# A nanobody against a bacterial uracil-DNA glycosylase-like protein

The starting design was a nanobody (VHH) that sat across loops and neighbouring helices of a bacterial uracil-DNA glycosylase-like domain-containing protein. Binding was never measured, and all structures and outcomes described here were computed.

Target sequence: MSDIHSFPPIAGPNARILILGSIPGKASLEAGEYYAHPRNQFWPIIAELLQCGPLVDYPRKIQALLDANIAVWDVMQSCYRPGSLDSAIDKNTVVANDFPGFLAVHPLIHYIFFNGATAEQAFRRLVLPDLARPDIHLQSLPSTSPAHAALSFQQKLDRWGVIASGLKSTEI

Starting design: QLQLVESGGGLVQAGGSLRLSCTASGSSYIMGWFRQGPGKEREFVAVINTGNGSTYYVDSVKGRFTISRDNAKNTLYLQMNSLKSEDTAVYYCAAPSGYVFQFAYWGKGTRVTVSS

Co-folded model of the target and the binder:
Amino acid sequence: MSDIHSFPPIAGPNARILILGSIPGKASLEAGEYYAHPRNQFWPIIAELLQCGPLVDYPRKIQALLDANIAVWDVMQSCYRPGSLDSAIDKNTVVANDFPGFLAVHPLIHYIFFNGATAEQAFRRLVLPDLARPDIHLQSLPSTSPAHAALSFQQKLDRWGVIASGLKSTEI
Amino acid sequence: QLQLVESGGGLVQAGGSLRLSCTASGSSYIMGWFRQGPGKEREFVAVINTGNGSTYYVDSVKGRFTISRDNAKNTLYLQMNSLKSEDTAVYYCAAPSGYVFQFAYWGKGTRVTVSS
């Protein structure tokens, strides 16, 4: 299947940060779950940062995000991708998700973190020009994809540690 | 599971006002209004985060329509002022399933006709 559609966001009413991937990979699409590939480091990183123990089933993964006021979505609503990797995305076919509406009803989100460069590049090209939220800080993080082999788990975990700042910074 | 029932539609003169109501059988932190005009696709009108009161509107209704919620009555409202003929539509109340921002529950709709 080469016409790819992303999932709805995971979010609670008081979300404080938004983590964005590009669009779901093959394993995630097959499972109907964010970051389902067994070697994707997203969930191990989240579990370590939240100190909530191993997240072994999807309902607990969702609840951990909600309890921590972490929202998760992808930048792309749809695209054509004849392969399984972000490098196979046909950039001329990308349709972005509707971020203005989502962010307007989640006003406590002041940080957006990108899970990898493809997500950041797509957001800056397709979303940022029309976004009326100058208060939101944007920060790129190393991809948790198993295809991103340049950093060890511990190096990625250290970089991802900055999301704690987004969870604390709105304590006024 | 979640049942949504709209009311308050009717015939109104251009420039007039109308208030739509939607009663819900349960809670959702996101609730919204959509509409479908004659020969058109259903379109977004307004949404509210019922937990914190934040709202968002389609550009064509900003400043004229107000979405609100009465938590005690478990009722969503759409106050429509300065009505125009292009506001003629069937108006639907909607809510997502759970915490996903994907509208899954819909009312049957209430008809609004704006005459010139």

Residues are numbered sequentially along each chain, not by an antibody scheme. In the binder's first binding loop, CDR1, Y29 lay against target G12 and P13 and hydrogen-bonded to H106 and the backbone of A11. Around CDR2, binder N49, N52, S54 and Y56 met target P13 and the stretch from P100 to P107. In CDR3, binder residues Y99 to Q102 covered the target's P8 to P13 loop and reached its L66, F102 and V105.

## The binding loops and their polar contacts

For S54L+Y56I, the predicted verdict on binding was strongly unfavorable. Binder S54 had rested on target V105 and P107, and binder Y56 on the helical residues P100, G101 and A104. With branched aliphatic side chains in their place, the nanobody could not be positioned reliably. Crowding at 54 or loss of the ring at 56 could have been responsible.

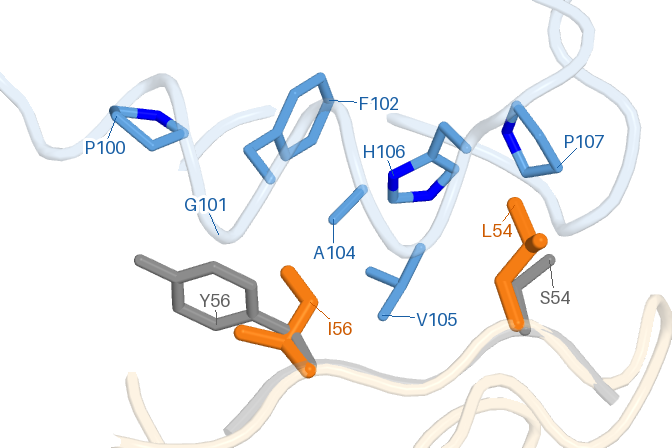
S54L+Y56I is overlaid on the earlier pose, with old side chains gray, new ones orange and target residues, including P100, A104, V105 and P107, blue. In every panel, a dashed line is a polar contact in that particular model; a bond that most other predictions lack is treated as absent in the text.

Given S97E, binding was expected to improve, and this variant became the best design so far. Neither serine nor glutamate at this CDR3 position kept a steady hold on the target, so the contacts did not explain the gain.

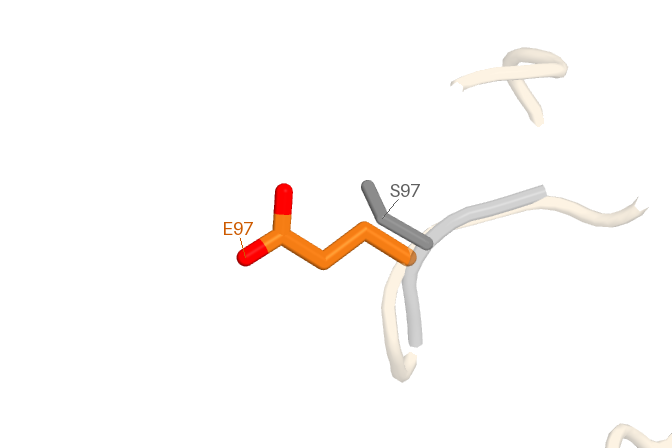
S97E is shown with no target residue near enough to be drawn.

Y29F+Q102D was likely, relative to the best design so far, to be very detrimental to binding. Phenylalanine lacked the hydroxyl with which binder Y29 could hydrogen-bond to target A11 and H106, while aspartate brought a charge to where binder Q102 had touched target P8. No dependable pose emerged, and either change could have been the cause.

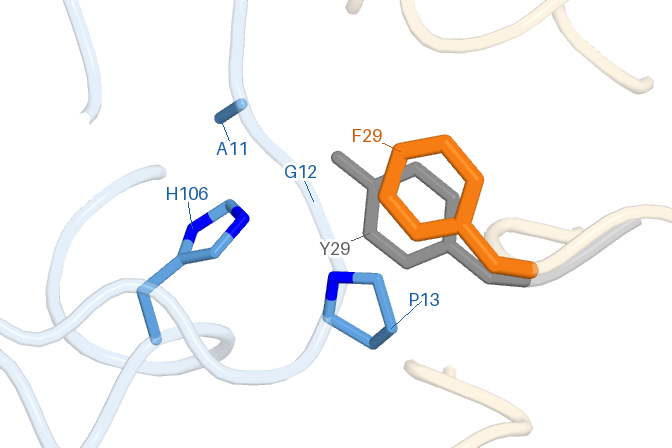
Y29F is shown beside target A11, G12, P13 and H106.

Following N49V, modelled binding was greatly reduced. Binder N49, in CDR2, had hydrogen-bonded to the backbone of target P13 and V105, bridging separate stretches of the chain. Valine had a similar size but no polar group, which suggested that losing this bridge left the pose uncertain.

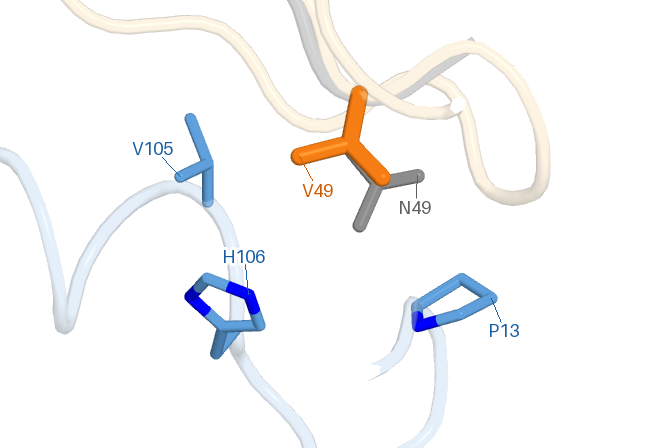
N49V is superimposed on the earlier pose near target P13, V105 and H106.

With F101Q included, the binder was predicted to underperform the best design so far. Binder F101 had nestled against target P9, F102 and H106. Glutamine kept the packing and main-chain hydrogen bond with P9 and formed a hydrogen bond to H106, but it lost F102, and binder Y99 lost its main-chain bond to target A11. A polar contact seemed a poor exchange for nonpolar packing here.

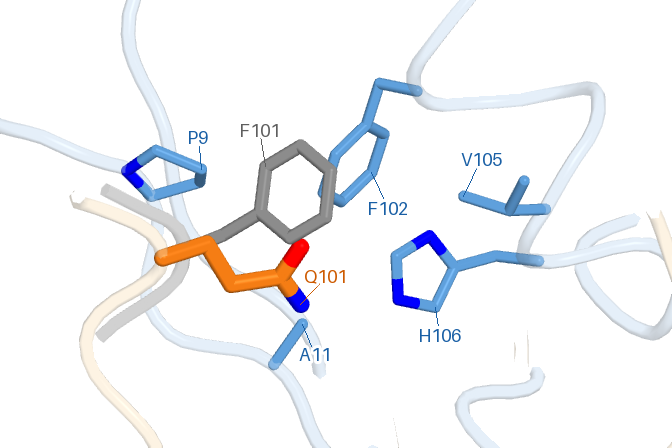
F101Q is shown among target P9, A11, F102, V105 and H106.

For N49E, the computed verdict on binding was heavily unfavorable, and the complex had no trustworthy arrangement. Glutamate was polar, but it was longer than asparagine and could not donate hydrogen bonds to backbone carbonyls. Taken with the valine result, this pointed to a need for a compact donor at binder position 49.

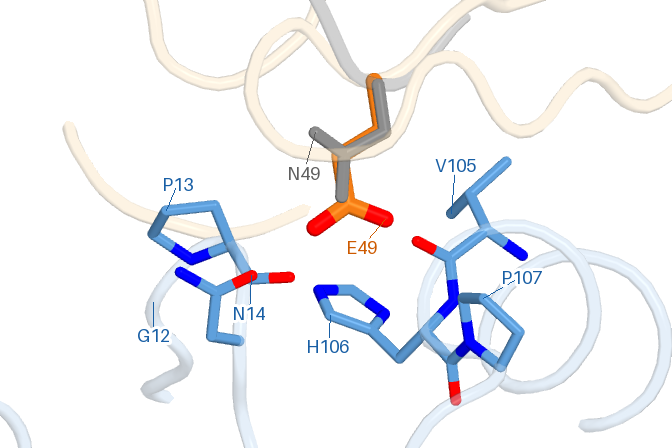
N49E is laid onto the earlier pose near target P13, N14, V105 and H106.

## CDR3 and the nonpolar patch around target F102

Given P96I+F101L, much improved binding was expected, and both substitutions joined S97E in the best design so far. Binder L101 kept the main-chain bond to target P9 and the packing against P9 and F102, while exchanging H106 for A11. Binder Y29 also gained packing against A11. Position 96 made no lasting target contact before or after. Leucine may have fitted the patch better, or replacing proline may have relaxed CDR3, but the variant did not separate these effects.

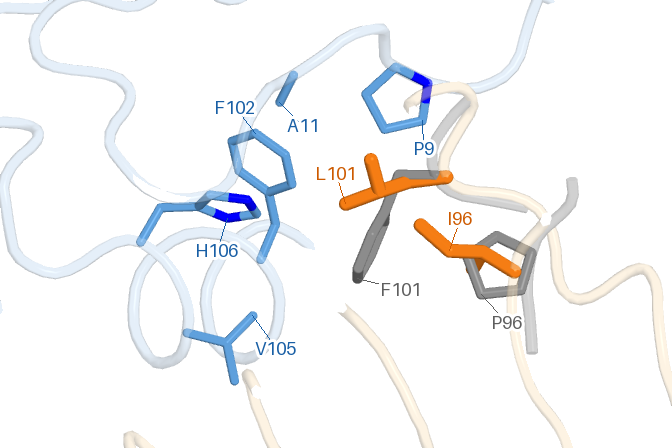
P96I+F101L is shown with target P9, A11, F102, V105 and H106.

I96S+L101F was likely to be highly detrimental to binding compared with that design. Binder S96 stayed clear of the target, while the restored ring at 101 touched target V105 and H106 and gave up A11. Binder N49 and N52 gained contacts, including hydrogen bonds from N52 to the target backbone, but binder I30 lost target V105 and binder Y99 lost its packing against A11 and G12. The interface appeared to have shifted, with either substitution a possible cause.

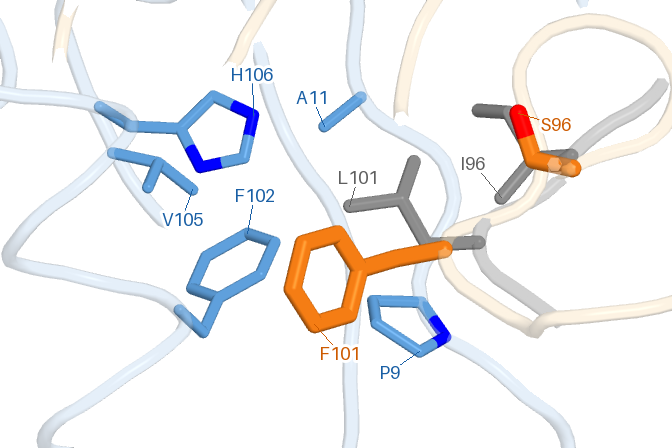
I96S+L101F is shown with target P9, A11, F102, V105 and H106.

## The surface around target H106

Following Y29H+S54R, predicted binding fell sharply, and the nanobody's placement became unreliable. Histidine may have been too short to reproduce the hydrogen bonds of binder Y29 to target A11 and H106. Arginine, meanwhile, put a long, charged side chain where a small serine had met the target's nonpolar V105 and P107.

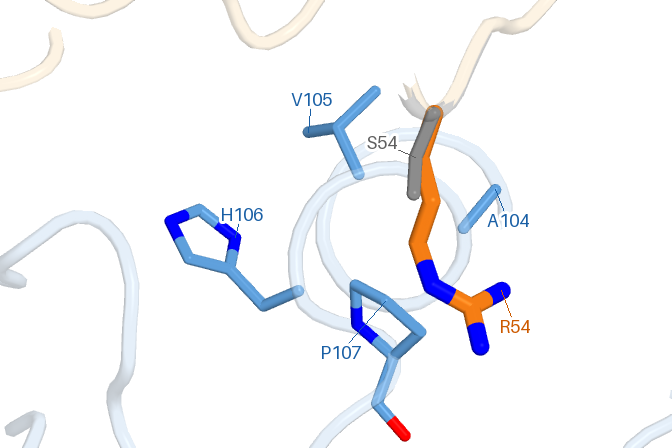
S54R is overlaid on the earlier pose beside target A104, V105, H106 and P107.

As long as it carried Y29L+L101Y, the binder was expected to fall far short of the best design so far. Binder L29 still touched target G12 and P13 but lost the hydrogen bonds and packing with A11 and H106. Binder Y101, like phenylalanine before it, reached target V105 and H106 in place of A11, and binder I30 again lost V105. Both the missing hydroxyl at 29 and the added bulk at 101 were plausible costs.

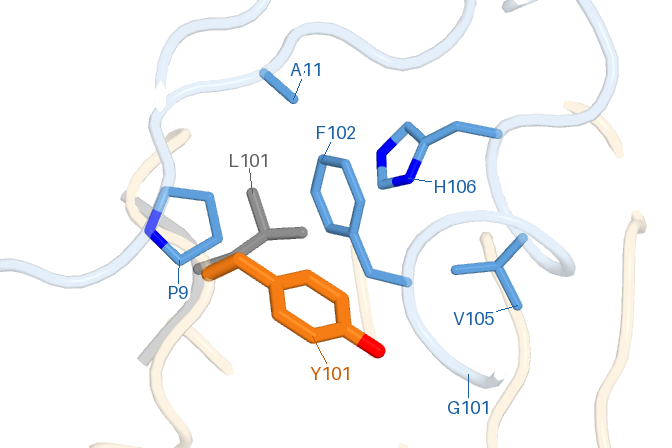
L101Y is shown among target P9, A11, F102, V105 and H106.

## The target's P8 to P13 loop and adjacent helices

For Y56H+Y99W, the modelled verdict on binding was decidedly unfavorable, a large drop. The smaller ring of binder H56 kept target G101 and A104 but no longer reached P100. Binder W99 retained the main-chain bond to target A11 and lay against G12, P13 and L66, yet lost its packing on A11. These modest changes only partly explained the result, though simply keeping both positions aromatic was evidently insufficient.

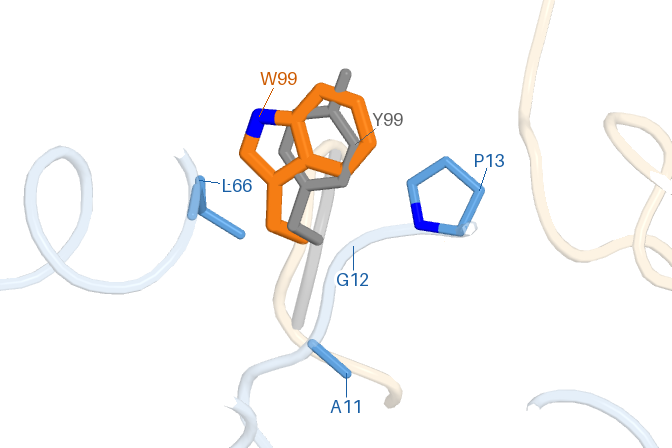
Y99W is shown against target A11, G12, P13 and L66.

Given N52Q+Y99R, binding was expected to be greatly diminished, and no credible pose was found. Binder N52 had only grazed target P13, V105 and P107, whereas binder Y99 had spread over A11, G12, P13 and L66. That nonpolar surface probably offered little to a charged arginine, although the longer amide at 52 could also have interfered.

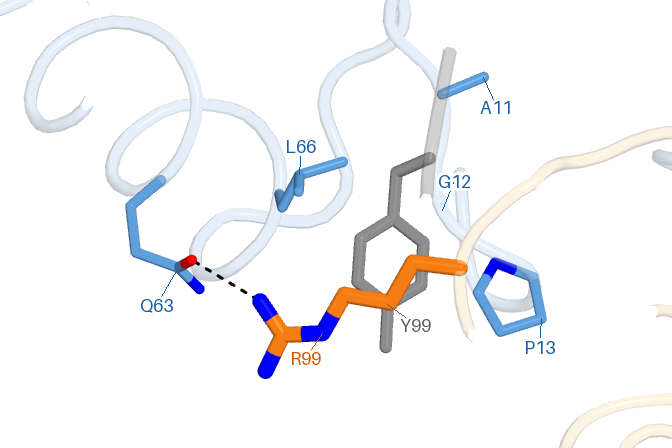
Y99R is shown near target A11, G12, P13, Q63 and L66.

V100I was likely to be about neutral for binding and was not carried forward. Binder V100 had touched target P8, and the slightly larger isoleucine reached I10 as well. The site seemed to have room for the extra carbon, but the added contact brought no clear benefit.

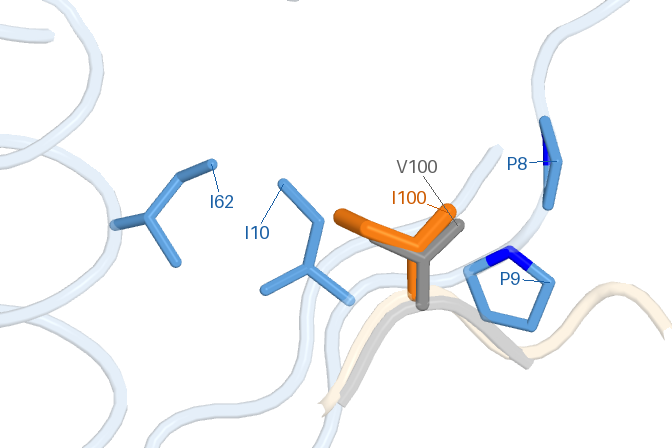
V100I is shown beside target P8, P9, I10 and I62.

Following S54W+Y56M, computed binding was severely reduced, leaving the pose in doubt. Tryptophan placed a large ring where binder S54 had fitted against target V105 and P107. Flexible methionine replaced the flat face that binder Y56 had laid over target P100, G101 and A104. As with S54L+Y56I, added bulk and a lost ring could not be told apart as causes.

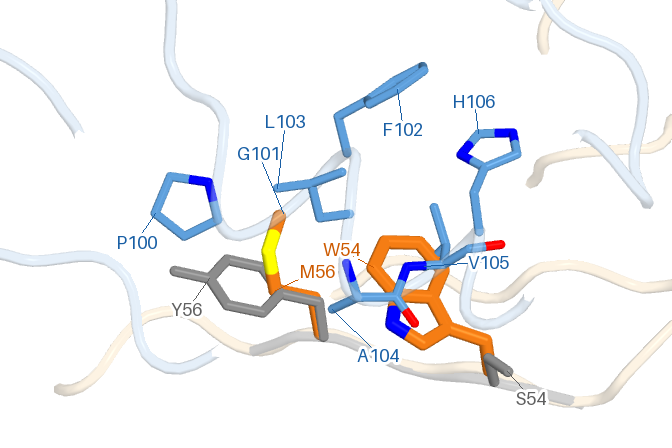
S54W+Y56M is superimposed on the earlier pose along target residues P100 to H106.

With Y99A included, the binder was predicted to trail the best design so far. Alanine preserved the main-chain hydrogen bond to target A11 and a contact with L66, but gave up the packing against A11, G12 and P13. This single substitution suggested that the tyrosine side chain contributed by covering the target loop, beyond what its backbone supplied.

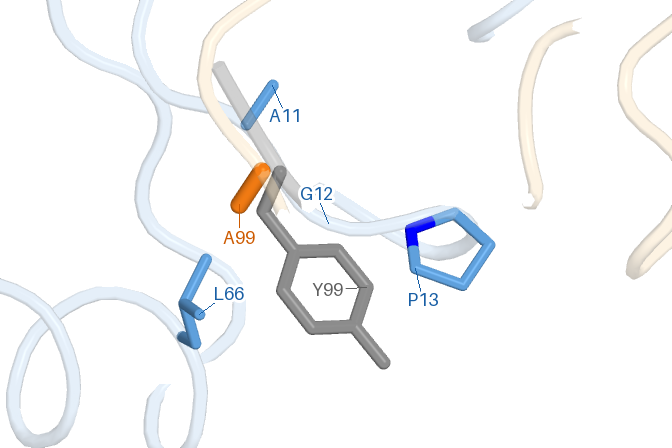
Y99A is shown with target A11, G12, P13 and L66.

## The contacts surrounding target P13 and V105

For Y29Q+T55E, the predicted verdict on binding was strongly unfavorable, with no well-defined complex. Glutamine could form hydrogen bonds but lacked the ring with which binder Y29 had covered target A11, G12, P13 and H106. Binder T55 had merely brushed target A104 and V105, and a charge beside those nonpolar residues may have added a penalty.

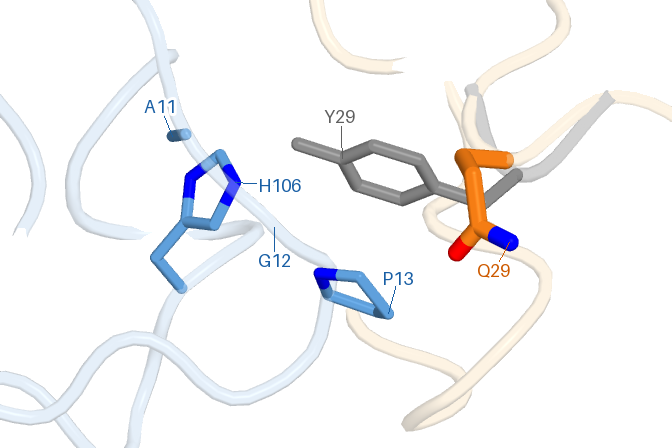
Y29Q is laid onto the earlier pose near target A11, G12, P13 and H106.

Given Y29M+Y99V, far weaker binding was expected, and the nanobody could not be placed with any certainty. Both binder tyrosines had lain against target A11, G12 and P13. Their replacements were hydrophobic, but neither offered a broad, flat surface, and methionine had no hydroxyl for target H106. Nonpolar character alone seemed inadequate for this pair.

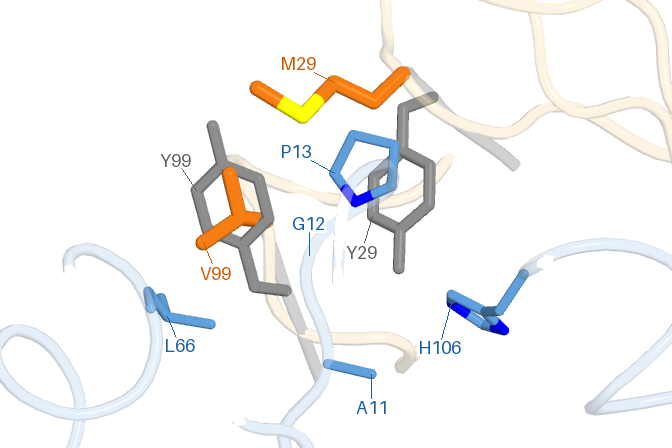
Y29M+Y99V is shown with target A11, G12, P13, L66 and H106.

S54I+T55F was likely, relative to the best design so far, to be very harmful to binding. Binder S54 had met target V105 and P107, with T55 at the fringe of A104 and V105, and enlarging both left no reliable pose. Crowding of CDR2 was a reasonable inference, as was a change in the loop's own shape.

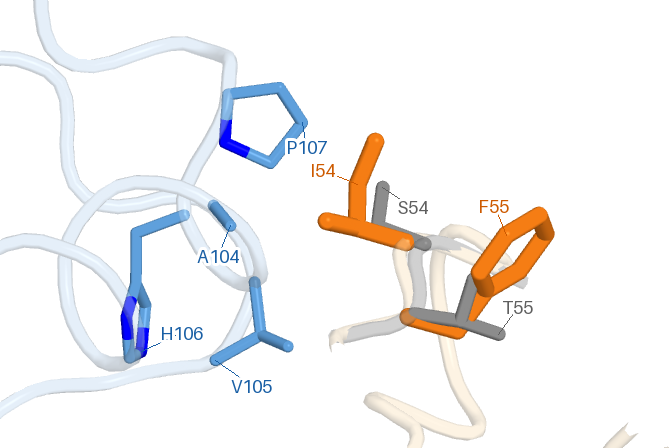
S54I+T55F is overlaid on the earlier pose beside target A104, V105, H106 and P107.

## The interface as a whole

The best design overall carried P96I+S97E+F101L. It was predicted to bind far better than the starting design, and its interface was modelled with confidence.

Final design: QLQLVESGGGLVQAGGSLRLSCTASGSSYIMGWFRQGPGKEREFVAVINTGNGSTYYVDSVKGRFTISRDNAKNTLYLQMNSLKSEDTAVYYCAAIEGYVLQFAYWGKGTRVTVSS

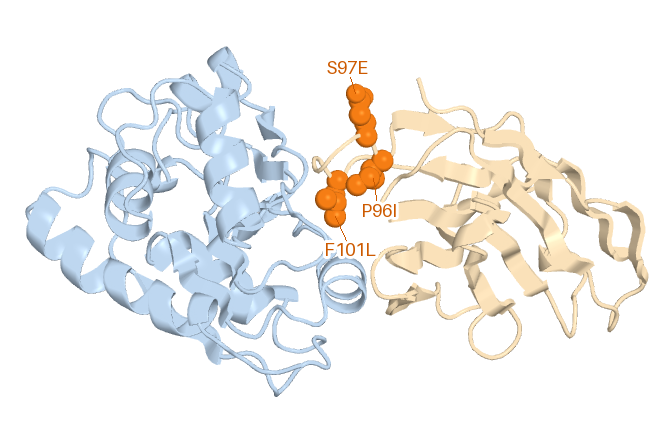
The whole final complex is shown with the target pale blue, the binder pale orange and the side chains changed by P96I+S97E+F101L as orange spheres.

The predictions favored a binder that covered this largely nonpolar site while hydrogen-bonding to its exposed backbone. Binder Y29 supplied both a ring and a hydroxyl, N49 bridged target P13 and V105 with a short amide, and the main chain at binder positions 99 and 101 paired with target A11 and P9. Tyrosine was preferred at 99, and valine or isoleucine served about equally at 100. Leucine at 101 was favored together with isoleucine at 96, and glutamate at 97 helped without steady target contact. A small serine at 54 and a tyrosine at 56 appeared to suit the target helix and its end.

The clearest things to avoid were losing the hydrogen-bond donor at binder position 49, trimming 99 to alanine and placing polar glutamine at 101. The predictions also disfavored every variant that enlarged binder S54 or replaced Y29 or Y56, although each of those changes came paired with another substitution.